# Mutations in a nanobody designed against a staphylococcal DUF3168 protein

The starting design was a nanobody (VHH) with no reliably predicted position on its target, a DUF3168 domain-containing protein from Staphylococcus. All structures and binding effects described here were computed, and none was measured.

Target sequence: MQSAQFQLFNYIFKQVSALGVPVITMRDYHDDVPYPFVMIQSMTDDEHKATFDSYTGRPSATLHIWGLDDDRGAHDALYMQVHNILSDDIALDGYTLFNAQINTNVSDNDTTEQTLIHTTINVEYDAH

Starting nanobody: QVQLQESGGGLEQPGGSLRLSCATSGVISSFAMVGWYRQAPGKQRELVATFIKYSSTIYADFVEGRFTISRDNAKNTVYLQMNGLRPEDTAVYYCHAYKVNYDDGTAPDYWGQGTQVTVSS

Backbone model:
């Protein structure tokens, strides 16, 4: 059975991809991803291996939405769709995630040619 | 519809190697995910390795560097090179593709019929 963290990543990846935007797990080497897109900062990296007694943490994720400043309405609509996905109770294999706690931060980033909107979403769940 | 056909499974001894192949009827670069899952008797299906469009390849922790996923885009074929096989690798291995169809708003998963890998104890 794969961890709740890994299952949460796969769930988010599939649900957000179904919105019709690119979803990535690392952006630093892919400058050709079209805007808007979502990056999942996944907790599936093995740098966070299982703890010393059992998995008792709260499954969590960080998402980054990047979009162009000239389409703020579309950025807000995508954010609302992502927020709705993260807010639902989630049935995983051997876990139920509930009571989503969501924190959102929005910023503008200038580039040489354009201004980007960057929304960061942190979510944590209770699990049983 | 995308069709997936696995081959290359079989019986091996511990420490042995197998190479699995998955022929796809679709263009590999169009999939949001394409890779391999496995299912041992009485267990849930679990991810082994997958390509993700625009991103790095993901491997499950239990792979521990023993398996390598690769692809030949010209042949629309995905491979899983399995080295250092262990009895716990015994399972049916499934090819999997996830494709988002922007034209009709659907996002189906596609699965092959599976290929058996057996590692003697």
């Amino acid at each position: 059975m794969q961890s709740a963290q890994f299952q949460l990543f796969n769930y988010i990846f599939k649900q957000v991809s179904a919105l019709g935007v690119p979803v990535i797990t690392m952006r630093d080497y892919h400058d050709d991803v079209p805007y808007p897109f979502v990056m999942i900062q996944s907790m599936t990296d093995d740098e966070h291996k299982a703890t010393f007694d059992s998995y008792t943490g709260r499954p969590s994720a960080t998402l980054h939405i990047w979009g162009l400043d000239d389409d703020r309405g579309a950025h807000d609509a995508l954010y609302m769709q992502v927020h709705n996905i993260l807010s639902d109770d989630i049935a995983l294999d051997g876990y139920t995630l509930f009571n989503a706690q969501i924190n959102t931060n929005v910023s503008d980033n200038d580039t040489t040619e354009q201004t980007l909107i960057h929304t960061t979403i942190n979510v944590e769940y209770d699990a049983h | 519809q995308v069709q997936l056909q696995e081959s290359g499974g079989g019986l091996e001894q511990p420490g042995g190697s197998l190479r699995l192949s998955c022929a796809t009827s679709g263009v590999i670069s169009s999939f949001a995910m394409v890779g391999w899952y496995r299912q041992a008797p009485g267990k849930q299906r679990e991810l082994v390795a997958t390509f993700i469009k625009y991103s790095s390849t993901i491997y499950a922790d239990f792979v521990e560097g023993r398996f390598t996923i690769s692809r030949d885009n010209a042949k629309n074929t995905v491979y899983l090179q399995m080295n250092g096989l262990r009895p716990e690798d015994t399972a049916v291995y499934y090819c999997h593709a996830y494709k988002v169809n922007y034209d009709d708003g659907t996002a189906p998963d596609y699965w092959g019929q599976g290929t058996q890998v057996t590692v003697s104890s």

Residues were numbered sequentially along each chain, not by an antibody numbering scheme. Each design was made from, and compared with, the current lead, meaning the best design up to that point.

(1) Y98F removed a hydroxyl from the nanobody's CDR3, and V100I slightly enlarged a nearby branched side chain. Neither original residue had an assignable partner, since the starting pose was uncertain. Predicted binding was reduced, and the starting design remained the current lead. The variant's placement was also uncertain, so no contact explained the loss.

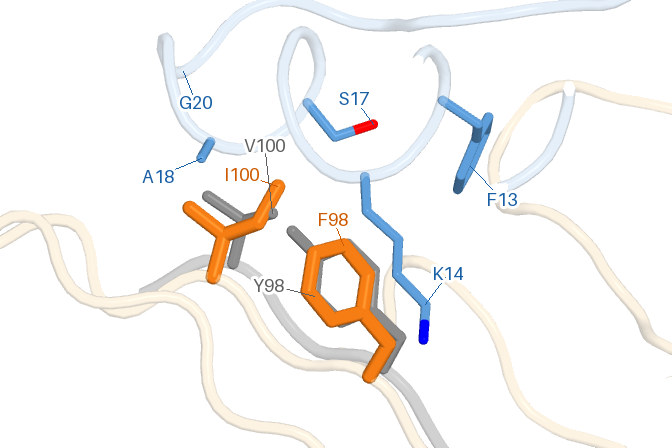
Y98F and V100I with target F13, K14, S17, A18 and G20, showing old side chains in gray, new ones in orange and target residues in blue. Here and below, any dashes link polar atoms that lie close in one sampled model; the discussion ignores those that don't recur across predictions.

(2) I58K put a positive charge in CDR2, while A107F added an aromatic ring to CDR3, both at positions without established contacts. This design was predicted to bind worse and was dropped. It found no dependable pose, and the effects of the two mutations could not be separated.

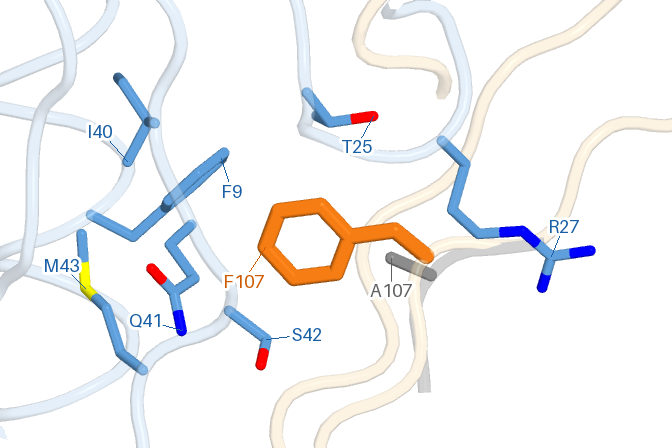
A107F with target F9, T25, R27 and I40 to M43, the old binder laid onto the new pose.

(3) G105K replaced a CDR3 glycine, whose relation to the target was unknown, with a long, charged residue. The result was a predicted loss, and glycine was kept. The complex remained poorly defined. Losing glycine's flexibility may have constrained the loop, but no contacts could confirm this.

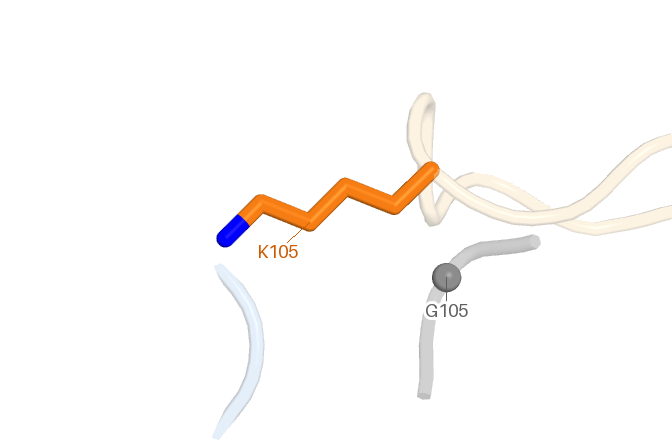
G105K, the old binder laid onto the new pose, with no target residue close enough to draw.

(4) Y98K exchanged the CDR3 tyrosine, still without an identified partner, for a flexible amine. Predicted binding was reduced, and the mutation was discarded. No reliable interface emerged, so the result suggested only that tyrosine suited this position better than lysine.

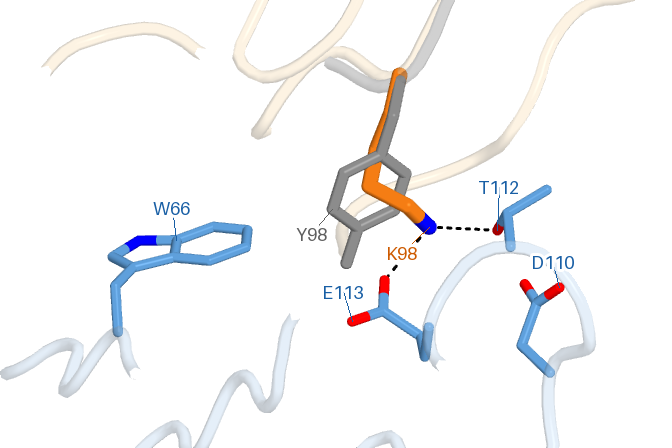
Y98K with target W66, D110, T112 and E113, the old binder laid onto the new pose.

(5) D109S removed a negative charge from CDR3, at an aspartate whose contacts were unresolved. The variant was predicted to bind worse, so aspartate stayed. Its position on the target was too uncertain to reveal why.

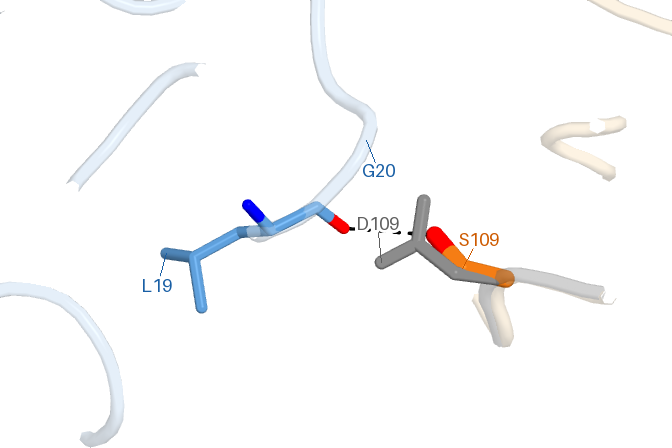
D109S with target L19 and G20, the old binder laid onto the new pose.

(6) S55R substituted a large, positive side chain for a CDR2 serine with no defined partner. A predicted loss followed, leaving the starting design as the current lead. Either bulk or charge could have been responsible, but there was no trustworthy pose to distinguish them.

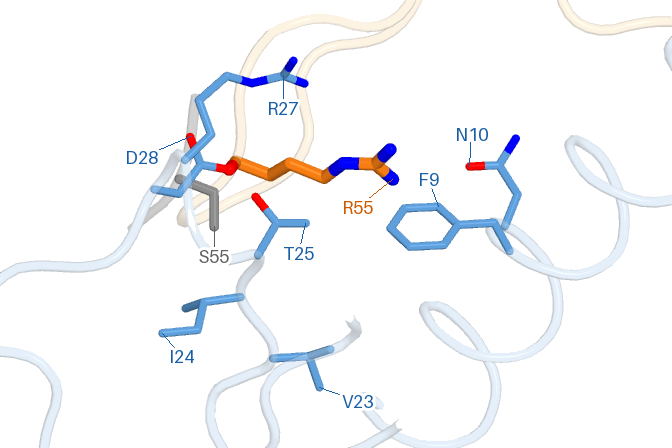
S55R with target F9, N10, V23, I24, T25, R27 and D28.

(7) I58L moved the branch point of a hydrophobic CDR2 side chain, and Y102S removed an aromatic ring from CDR3. Neither old residue had dependable contacts. Predicted binding was improved, and this design became the current lead. The nanobody now adopted a well-defined pose, with its L58 resting against F6 and F9 on a target helix, while its S102 made no consistent contact. Leucine plausibly fitted that aromatic surface well, although removing the tyrosine could also have helped, and neither mutation was tested alone.

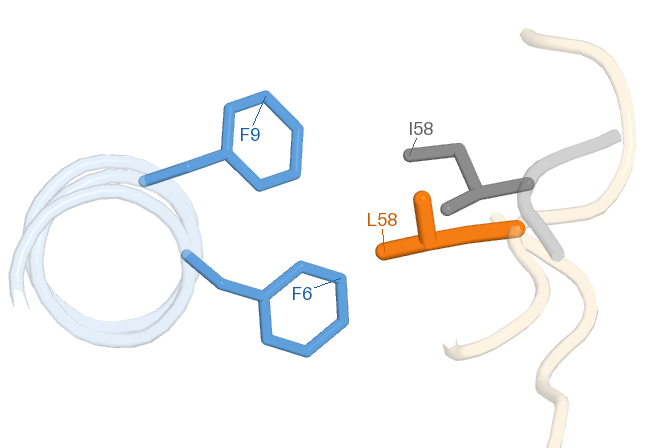
I58L with target F6 and F9.

(8) I52G deleted a CDR2 side chain that lay against target F9 and F13. Predicted binding was greatly reduced, and design 7 remained the current lead. The variant could no longer be placed reliably, probably because glycine left the two rings uncovered and loosened the loop.

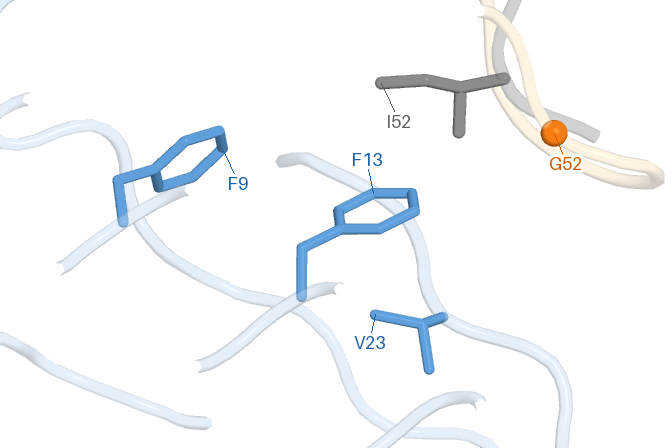
I52G with target F9, F13 and V23.

(9) K53E reversed the charge of a CDR2 residue that only grazed target V23. It was paired with Y98R in CDR3, where the tyrosine leaned on target K14 and hydrogen-bonded to its backbone. The pair gave a large predicted loss and was not retained. The pose became uncertain. Arginine may have been repelled by the positive K14, but K53E could also have contributed.

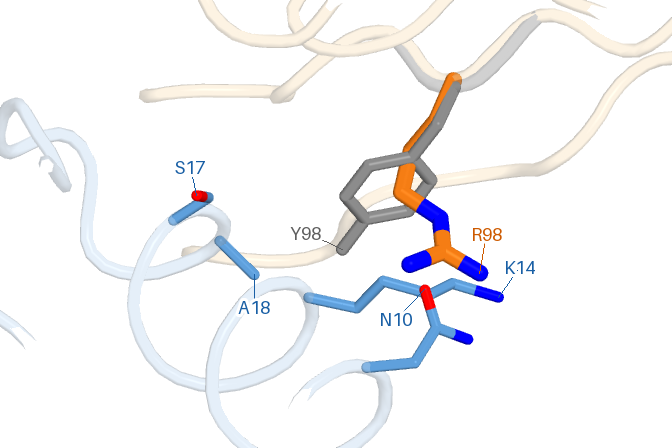
Y98R with target N10, K14, S17 and A18, the variant laid onto the earlier design's pose.

(10) S56K replaced a CDR2 serine that hydrogen-bonded to target D28 through both its backbone and its side chain. This design was predicted to bind worse and was set aside. It lacked a settled pose. Although lysine can pair with aspartate, it was probably too long to preserve the close geometry that serine allowed.

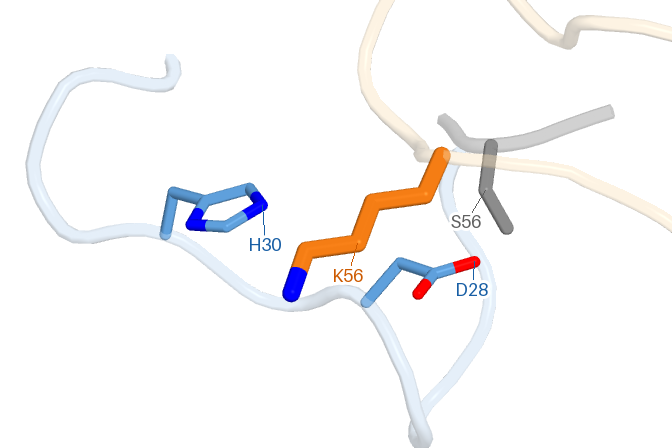
S56K with target D28 and H30.

(11) Y54L put an aliphatic side chain in place of a CDR2 ring that contacted the target loop residues P22 and P34. Predicted binding was sharply reduced, so tyrosine was kept. No new contacts could be assigned with confidence. Aromatic rings often stack well against proline, and leucine likely lacked the necessary reach and flat face.

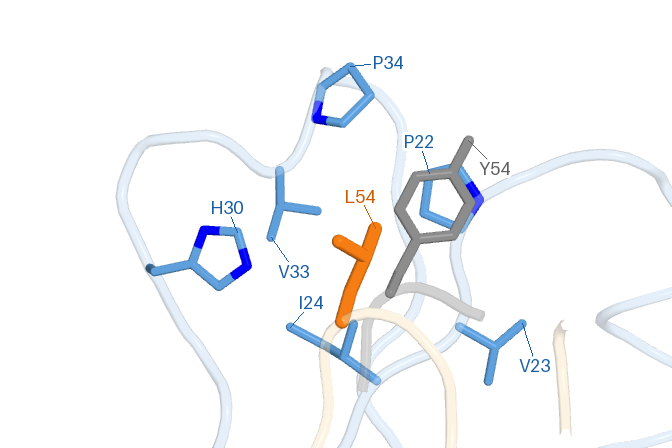
Y54L with target P22, V23, I24, H30, V33 and P34.

(12) S55A in CDR2 and Y98F in CDR3 each removed a hydroxyl. The serine had hydrogen-bonded to the backbone of target T25 and touched target D28, while the tyrosine had lain against target K14 and bonded to its backbone. The variant was predicted to bind much worse, and design 7 stayed the current lead. The defined pose disappeared despite the small change in size, suggesting that one or both hydrogen bonds helped to hold it.

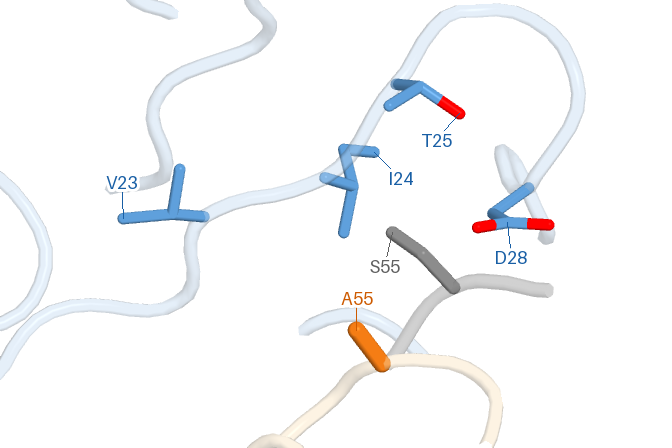
S55A with target V23, I24, T25 and D28.

(13) S102K lengthened a CDR3 residue that had no lasting contact with the target. It produced a predicted gain, and this design became the current lead. The lysine met G20 in a target loop and hydrogen-bonded to its backbone. Packing was lost between nanobody M33 and target K14, and between nanobody S55 and target D28, but the added reach apparently outweighed this.

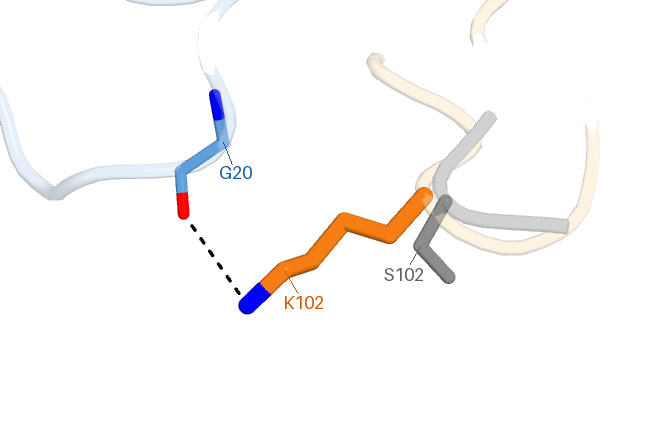
S102K with target G20.

(14) K102R kept the positive charge but changed the side chain that touched and hydrogen-bonded to target G20. Predicted binding was greatly reduced, and lysine was retained. Arginine preserved the backbone hydrogen bond without packing against G20, while nanobody S55 regained its contact with target D28. The broad guanidinium group may have fitted less well, although these modest contact changes did not explain the size of the loss.

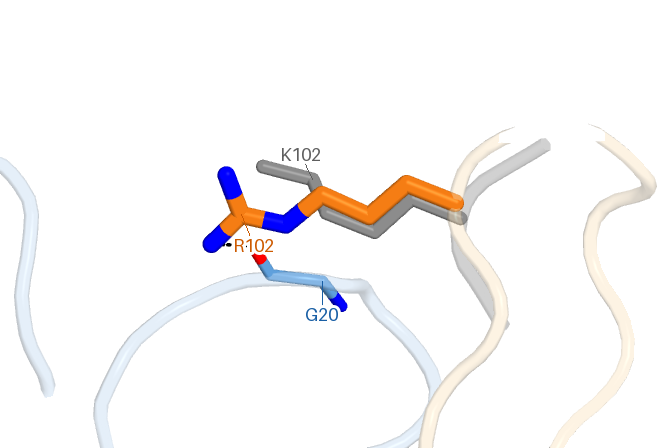
K102R with target G20.

(15) I52L swapped the CDR2 isoleucine lying against target F9 and F13 for its isomer. This design was predicted to bind much better and became the current lead. Leucine touched the same two rings. Elsewhere, nanobody M33 and S55 recovered their packing with target K14 and D28, respectively, and nanobody Y54 lost contact with target V33 and P34. Together with I52G, this suggested that the position needed hydrophobic bulk of a particular shape, with leucine's branching perhaps letting the loop sit better.

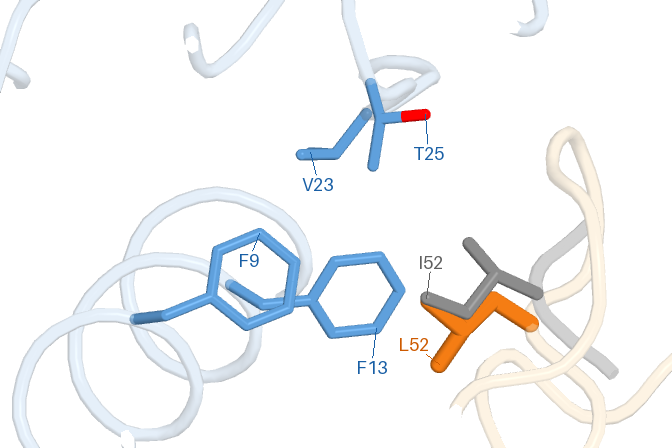
I52L with target F9, F13, V23 and T25.

Design 15 was the best overall, differing from the start by I52L, I58L and Y102K. It had a confidently modelled interface and was predicted to bind far better than the starting nanobody.

Final nanobody: QVQLQESGGGLEQPGGSLRLSCATSGVISSFAMVGWYRQAPGKQRELVATFLKYSSTLYADFVEGRFTISRDNAKNTVYLQMNGLRPEDTAVYYCHAYKVNKDDGTAPDYWGQGTQVTVSS

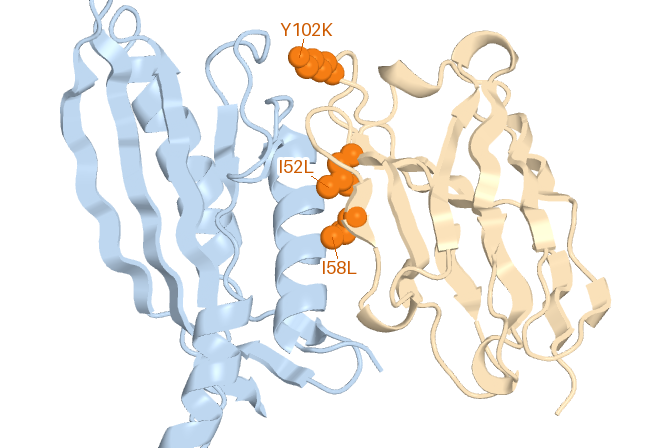
The final complex, with the target in pale blue, the nanobody in pale orange and side chains that differ from the start as orange spheres.

Overall, the predictions favored a binder that covered the target's helical F6, F9 and F13 with nonpolar side chains. Nanobody L52 and L58 did this, supported by M33 in CDR1 and L47 in the framework. Beside that patch, the models favored an aromatic ring at nanobody position 54, against target P22 and I24, and small hydrogen-bonding residues at 55 and 56, facing the target's T25 backbone and D28. The framework also met target Q2 and D93, through residues that were never varied.

In CDR3, the favored design engaged target K14 with Y98 and a salt bridge from D109, covered target S17 and A18 with the compact V100 and A107, and reached the backbone of target G20 with K102. The predictions argued against glycine at nanobody position 52, leucine at 54, long basic residues at 55, 56 or 98, and removing the hydroxyls at 55 and 98 together. D109S and G105K were also disfavored, though tested only before a pose was established. Similar side chains were not interchangeable: predicted binding strongly favored leucine over isoleucine at 52, and lysine over arginine at 102.